# Fitting a nanobody to a strand and its flanking loops on a DUF4325 protein

This site on the DUF4325 domain-containing protein from Streptococcus suis posed a mixed chemical problem. A short hydrophobic strand ran between serine-bearing loops, with charged residues nearby, so a binder had to cover nonpolar side chains while satisfying the polar groups around them. All structures and binding effects here were computed, and none was tested experimentally.

Target sequence: MITIRLNFKKSLIAISGREFGKDVYRNQIRNYLVGNEPVSLEFPDNIEAVASSFPQGLFSEELEKIGYEGVRKKYSVHSNVDGFVENFWESFE

Starting nanobody: QVQLVESGGGLVQAGGSLRLSCAASGAGFRDSAITWFRQAPGKEREFVAAVLPDGSFTTYLPSVKGRFTISRDNAKNTVYLQMSSLKPEDTAVYYCGGLGELISPDPDDISYWGQGTQVTVSS

Modelled complex:
């Protein structure tokens, strides 16, 4: 399993946006992928919410390769913020 | 780029209410998170409240939580700050600003600002 600790500017408290999501995938995830190995994404505590198209942008390339079900099986999301993980996957849908 | 214009400021007695508007023009409003700041005389700009583009997340300065409500009407390209139970310490010029689709409470992160609207709360 690959663990990726996502990095965001410490002053940020909420993020959204399809293009921003694509940039995070390209810059922080894509080069660390190993075949079909499961991936754990860890969000820092300063990010209290994601919304709208951020998860859709984040997974846009993976959706084309392995589909929605494949992304849900390959990726897990972790945060110390209450309700974050549930909210993340709801925004993805 | 989004251009922002605040309105709705004025003089109000303590305990009163006021609704500020942040009207946007230009492309990209519906993709913009909007943040309200305020600046009292001799002080730095202070984060007040923010809302994500889809309205799904709002956050507030602790001292205004429960008294102020931020909302947005994307059909009218406007973000509102409903201010209730106003106190003399709420006296400031209120600004709306943005950092694209992101929220930051740090005024140095903000890419574009409105001109401000004065709120004066008399005791």
């Amino acid at each position: 399993m690959i663990t990726i600790r996502l990095n965001f500017k410490k002053s940020l408290i909420a993020i959204s946006g399809r293009e921003f999501g694509k940039d995070v995938y390209r810059n922080q995830i894509r080069n660390y992928l190993v075949g079909n190995e499961p991936v754990s994404l860890e969000f820092p505590d300063n990010i209290e919410a994601v919304a709208s198209s951020f998860p859709q942008g984040l997974f846009s390339e993976e959706l084309e390769k392995i589909g929605y079900e494949g992304v849900r099986k390959k990726y897990s999301v972790h945060s110390n913020v209450d309700g974050f993980v549930e909210n993340f996957w709801e925004s993805f849908e | 780029q989004v251009q922002l214009v605040e309105s709705g400021g004025g003089l109000v007695q303590a305990g009163g209410s006021l609704r500020l508007s942040c009207a946007a023009s230009g492309a990209g409003f519906r993709d913009s998170a909007i943040t309200w700041f305020r600046q009292a005389p001799g002080k730095e700009r202070e984060f007040v409240a923010a809302v994500l583009p889809d309205g799904s997340f709002t956050t507030y300065l602790p001292s205004v939580k429960g008294r102020f409500t931020i909302s947005r009407d994307n059909a009218k390209n406007t973000v509102y700050l409903q201010m209730s139970s106003l106190k003399p310490e709420d006296t400031a010029v209120y600004y709306c600003g943005g950092l694209g689709e992101l929220i930051s409470p740090d005024p140095d992160d903000i890419s574009y600002w409105g001109q401000g609207t004065q709120v004066t709360v008399s005791s």

Numbering is sequential along each chain. Initially, the nanobody's CDR3 followed the strand, with I103 pairing its backbone with target I13 and A14, and D109 forming a salt bridge to target K9. From CDR2, L52 and F57 covered target A14. Each design mutated the best nanobody so far, the incumbent.

## 1. E101M

Under E101M, predicted binding was essentially unaffected. Methionine still lay against target S16 and G17 and kept some hydrogen bonding to S16, though the backbone pairing went. The charge appeared dispensable, but without a gain, glutamate stayed.

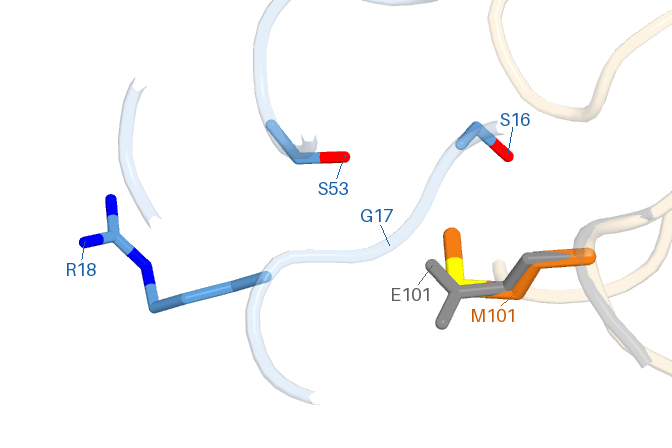
E101M beside target S16, G17 and R18, with the old side chain gray, the new one orange and target residues blue. Here and below, any dashes link polar atoms that lie close in one sampled model; the text counts only contacts that most of the models share.

## 2. E101D

Grafting E101D onto the incumbent loosened its predicted grip. The shorter aspartate still touched target S16 but lost the hydrogen bonds to it and the contact with G17. Those losses probably outweighed a new contact between binder F57 and target I13.

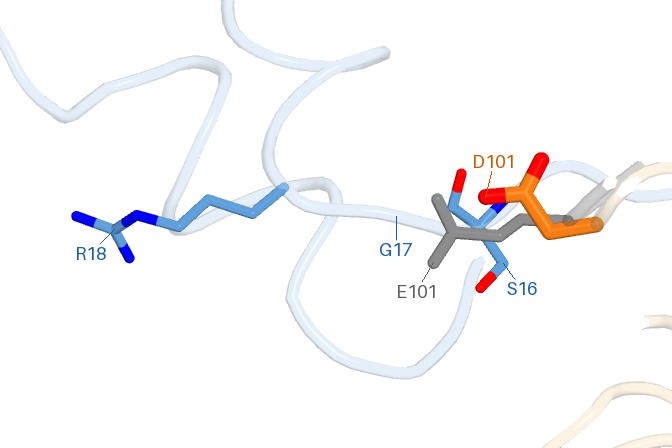
E101D with target S16, G17 and R18.

## 3. S104H

The S104H variant was predicted to engage the target far less strongly than the incumbent did. Serine had hydrogen-bonded to the backbone of target S11. Histidine could not be placed reliably, so crowding by its ring was only a possible explanation.

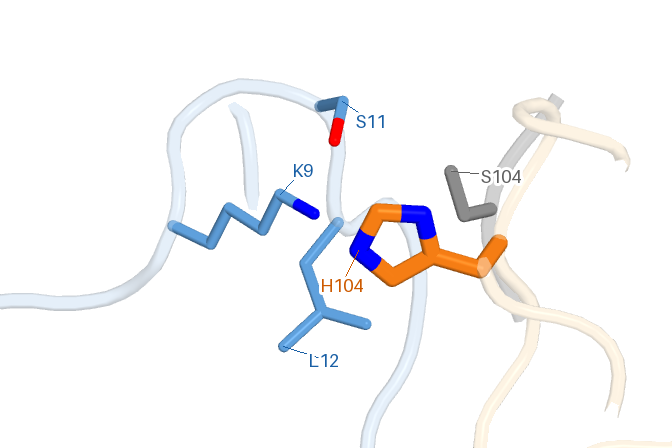
S104H near target K9, S11 and L12.

## 4. T59I

Under T59I, modelled binding hardly moved. In CDR2, threonine had only grazed target I13. Isoleucine packed against it, as did binder F57, but binder I103 lost its own packing there, suggesting an even trade. Threonine stayed.

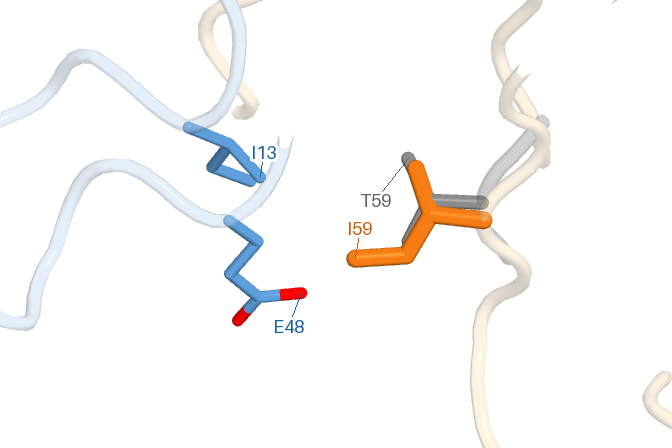
T59I beside target I13 and E48.

## 5. P105R

Adding P105R greatly improved the predicted grip, and this design became the incumbent. Proline had simply rested on target I13. Arginine kept that contact, packed against target S11 and paired with its backbone, plausibly because replacing proline freed a backbone NH.

Binder F47, in the framework, and F57 also closed onto target I13, and binder S104 gained a hydrogen bond to target S11. Binder E101, however, lost its backbone pairing with target S16.

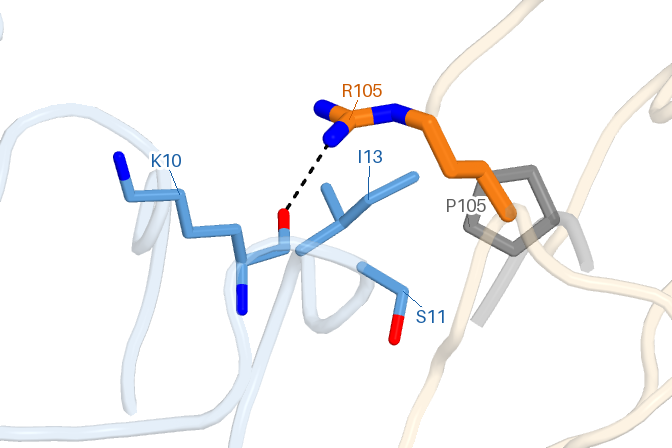
P105R with target K10, S11 and I13.

## 6. I103Y

The I103Y variant was predicted to bind less strongly than the incumbent. Tyrosine preserved the backbone pairing and packing with target I13 and A14, but binder L52 and F57 both came off A14, and R105 stopped packing against target S11. The larger ring may have displaced its neighbours. A salt bridge from R105 to target E48 and restored pairing of E101 with target S16 did not compensate.

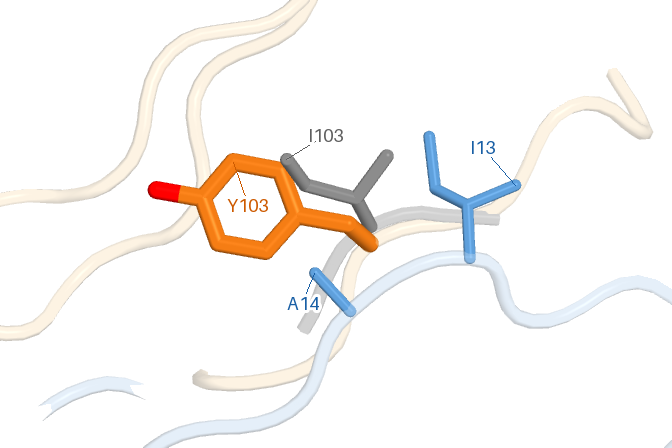
I103Y beside target I13 and A14.

## 7. D54L

With D54L, computed binding was about the same, and aspartate stayed. This CDR2 residue had only brushed target A51 and S52, and leucine found no lasting contact, so there was apparently little to lose.

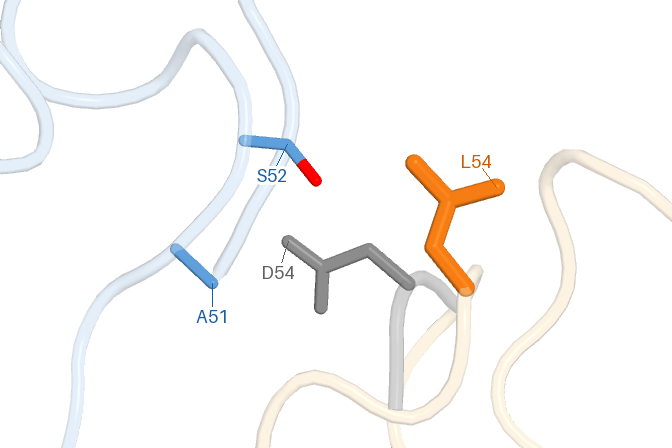
D54L near target A51 and S52.

## 8. E101T

Grafting on E101T improved the predicted grip, and it was carried forward with P105R. In the incumbent, glutamate had merely packed against target S16 and G17. Threonine kept that packing and added hydrogen bonds from its backbone to S16 and from its side chain to the S16 backbone. A hydroxyl close to the main chain seemed to suit this polar loop.

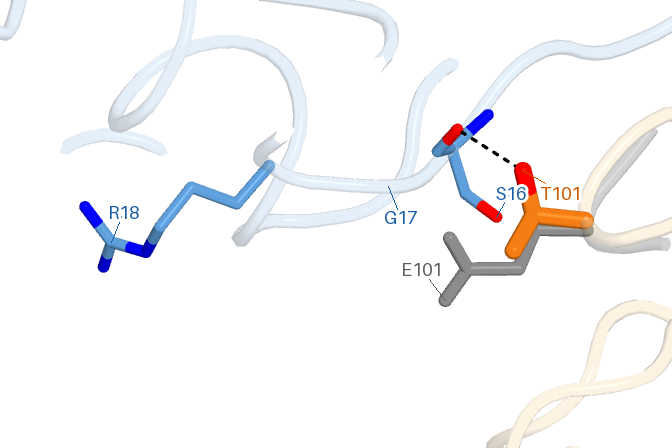
E101T with target S16, G17 and R18.

## 9. S111A

The S111A variant engaged the target about as strongly as the incumbent in the models and was not kept. Neither residue made a stable target contact from this late CDR3 position.

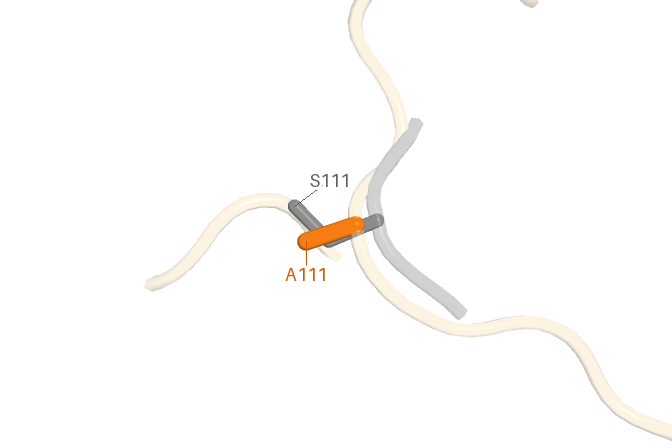
S111A, with no target residue close enough to be drawn.

## 10. D106T

Under D106T, predicted binding was effectively unchanged. Threonine turned a glancing contact between CDR3 and target S11 into proper packing, apparently too small a change to matter, and aspartate remained.

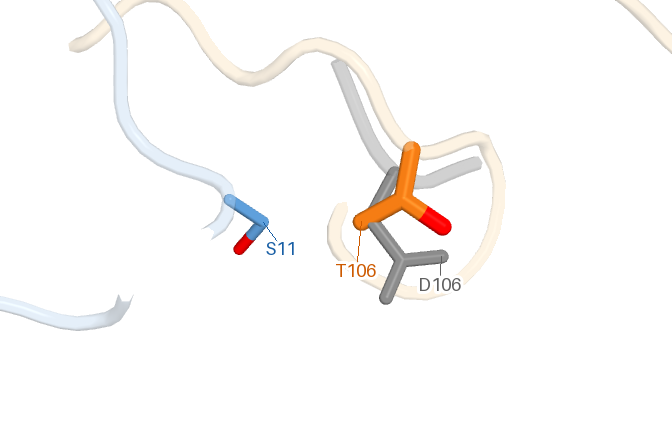
D106T beside target S11.

## 11. L102I

Introducing L102I sharply loosened the predicted grip. Leucine had reached from CDR3 to the hydrophobic target residues L12, I15 and F20, whereas isoleucine missed I15. Branching next to the backbone may also have fitted poorly, since the lost contact alone seemed modest for so large a drop.

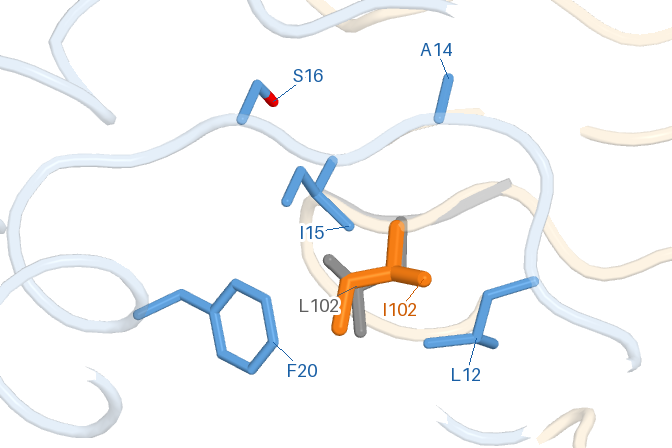
L102I among target L12, I15, S16 and F20.

## 12. L102G

The L102G variant was predicted to engage the target far more strongly than the incumbent, and replaced it. Glycine gave up leucine's hydrophobic packing and hydrogen-bonded through its backbone to target S16. In CDR2, L52 gained contact with target V50 and A51, and P53 with target S16. Meanwhile, the side chains of binder T101 and S104 lost their bonds to the target backbone.

Removing the side chain probably let the binder's loops settle closer, something the equally bulky isoleucine could not offer.

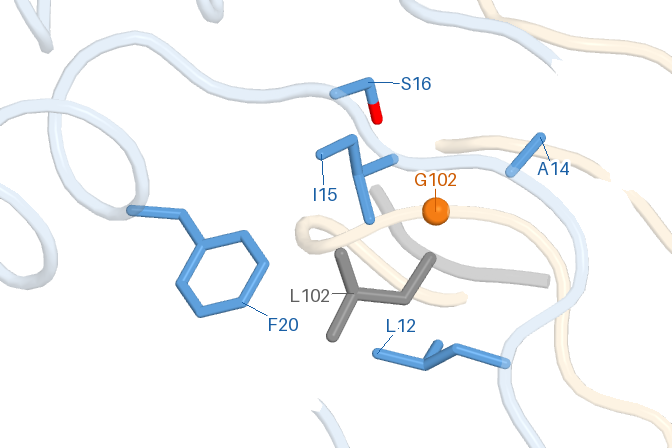
L102G among target L12, I15, S16 and F20.

## 13. F57I

Under F57I, predicted binding was far worse. Phenylalanine had spanned target I13 and A14 on the strand and E48 and A49 in the adjacent loop, while isoleucine reached only A49. Binder F47 also lost target I13, and binder L52 lost target V50. The broad, flat ring appeared to support this whole patch.

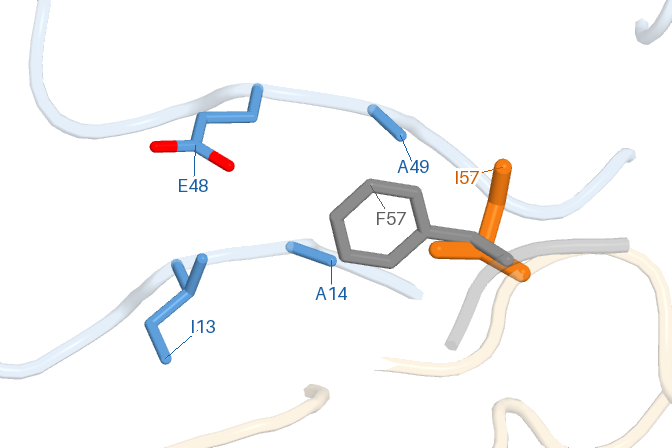
F57I with target I13, A14, E48 and A49.

## 14. S104T

Grafting S104T onto the incumbent left its modelled grip about the same, so serine stayed. Serine had hydrogen-bonded to target S11, and threonine bonded to that residue's backbone instead. Together with the histidine result, this suggested a place for a small hydroxyl-bearing residue.

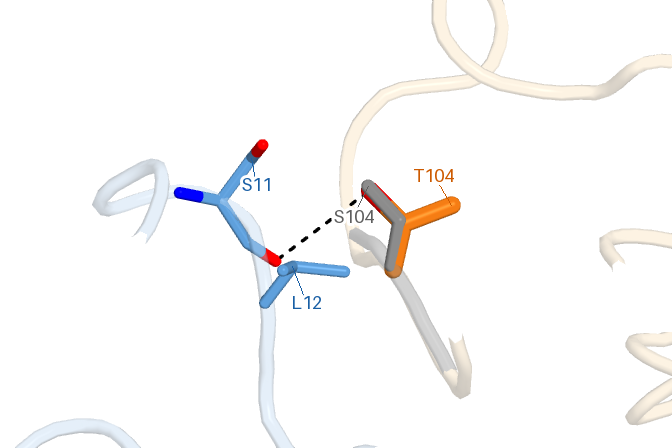
S104T near target S11 and L12.

## 15. T101D

The T101D variant was predicted to bind about as strongly as the incumbent and was not adopted. Both residues paired backbones with target S16 and touched target F20, and binder G100 gained a backbone hydrogen bond to S16. Aspartate had hurt in design 2, but position 101 now hydrogen-bonded through its main chain alone, which may have made the side chain less important.

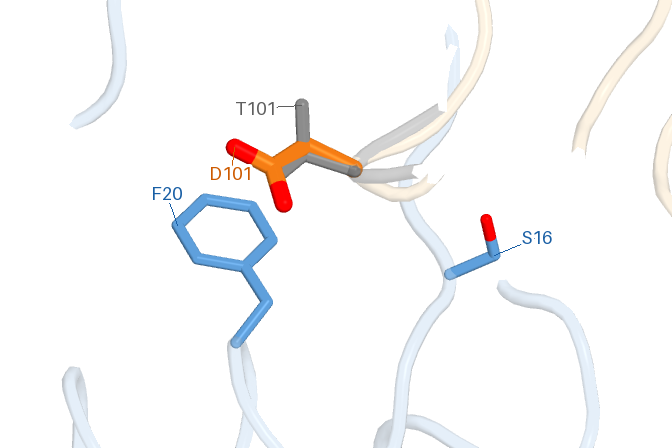
T101D beside target S16 and F20.

## 16. R105Y

With R105Y, computed binding was practically unaffected, and arginine stayed. Tyrosine kept the backbone pairing with target S11 and the contact with I13, and added packing on S11. This supported the inference that P105R had helped through its backbone more than its charge.

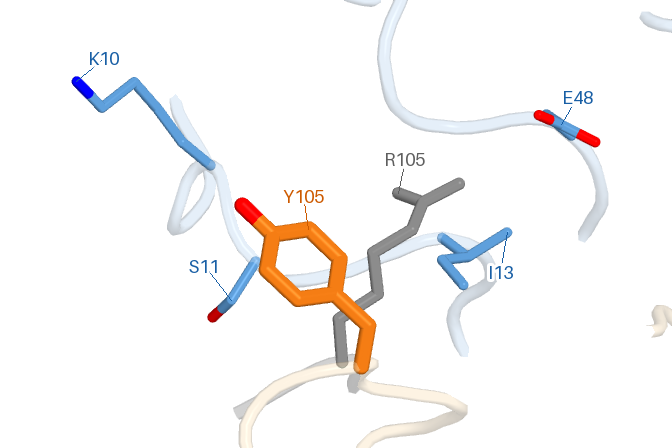
R105Y with target K10, S11, I13 and E48.

## 17. G102Q

Adding G102Q greatly weakened the predicted grip. Glutamine reached target I15 and bonded to the S16 backbone, but glycine's main-chain bond to S16 disappeared. Binder L52, P53 and D54 lost their packing on target V50, S16 and A51, respectively. Although binder T101 and S104 gained hydrogen bonds, restoring a side chain here seemed to push CDR2 away.

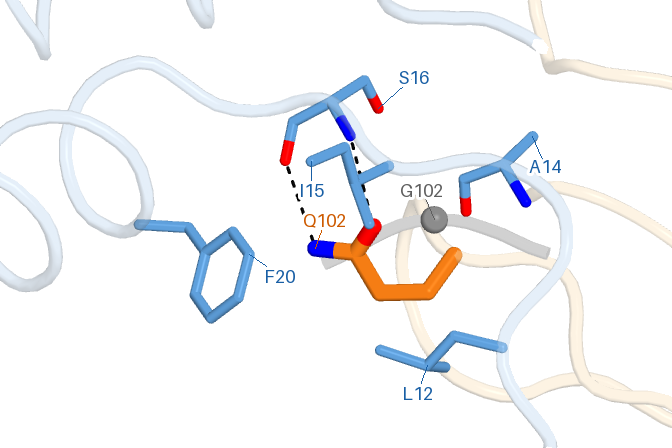
G102Q among target L12, I15, S16 and F20.

## What this target wanted from a binder

The best design was design 12, carrying E101T, L102G and P105R. It was predicted to bind far better than the starting nanobody, with a confidently modelled interface.

Final sequence: QVQLVESGGGLVQAGGSLRLSCAASGAGFRDSAITWFRQAPGKEREFVAAVLPDGSFTTYLPSVKGRFTISRDNAKNTVYLQMSSLKPEDTAVYYCGGLGTGISRDPDDISYWGQGTQVTVSS

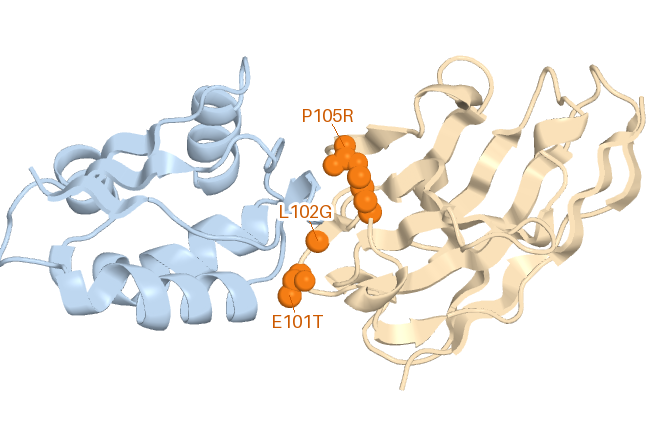
The final complex, with the target pale blue, the binder pale orange and side chains that differ from the start as orange spheres.

The predictions favored a CDR3 that hydrogen-bonded through its backbone along target S11 to S16. On the binder, that meant glycine at 102, isoleucine over tyrosine at 103, serine or threonine at 104, and a residue with a free backbone NH at 105, where arginine and tyrosine served alike. Threonine helped at 101, though aspartate matched it once G102 was present. Binder D109 retained its salt bridge to target K9 but was never varied.

They also favored hydrophobic cover from binder F47, L52 and the aromatic F57 over target I13, A14 and the E48 to A51 loop. The mutations tried at binder positions 54, 59, 106 and 111 made little difference. The choices to avoid were proline at 105, histidine at 104, loss of the ring at 57, and a bulky side chain at 102, even one that made hydrophobic contacts of its own.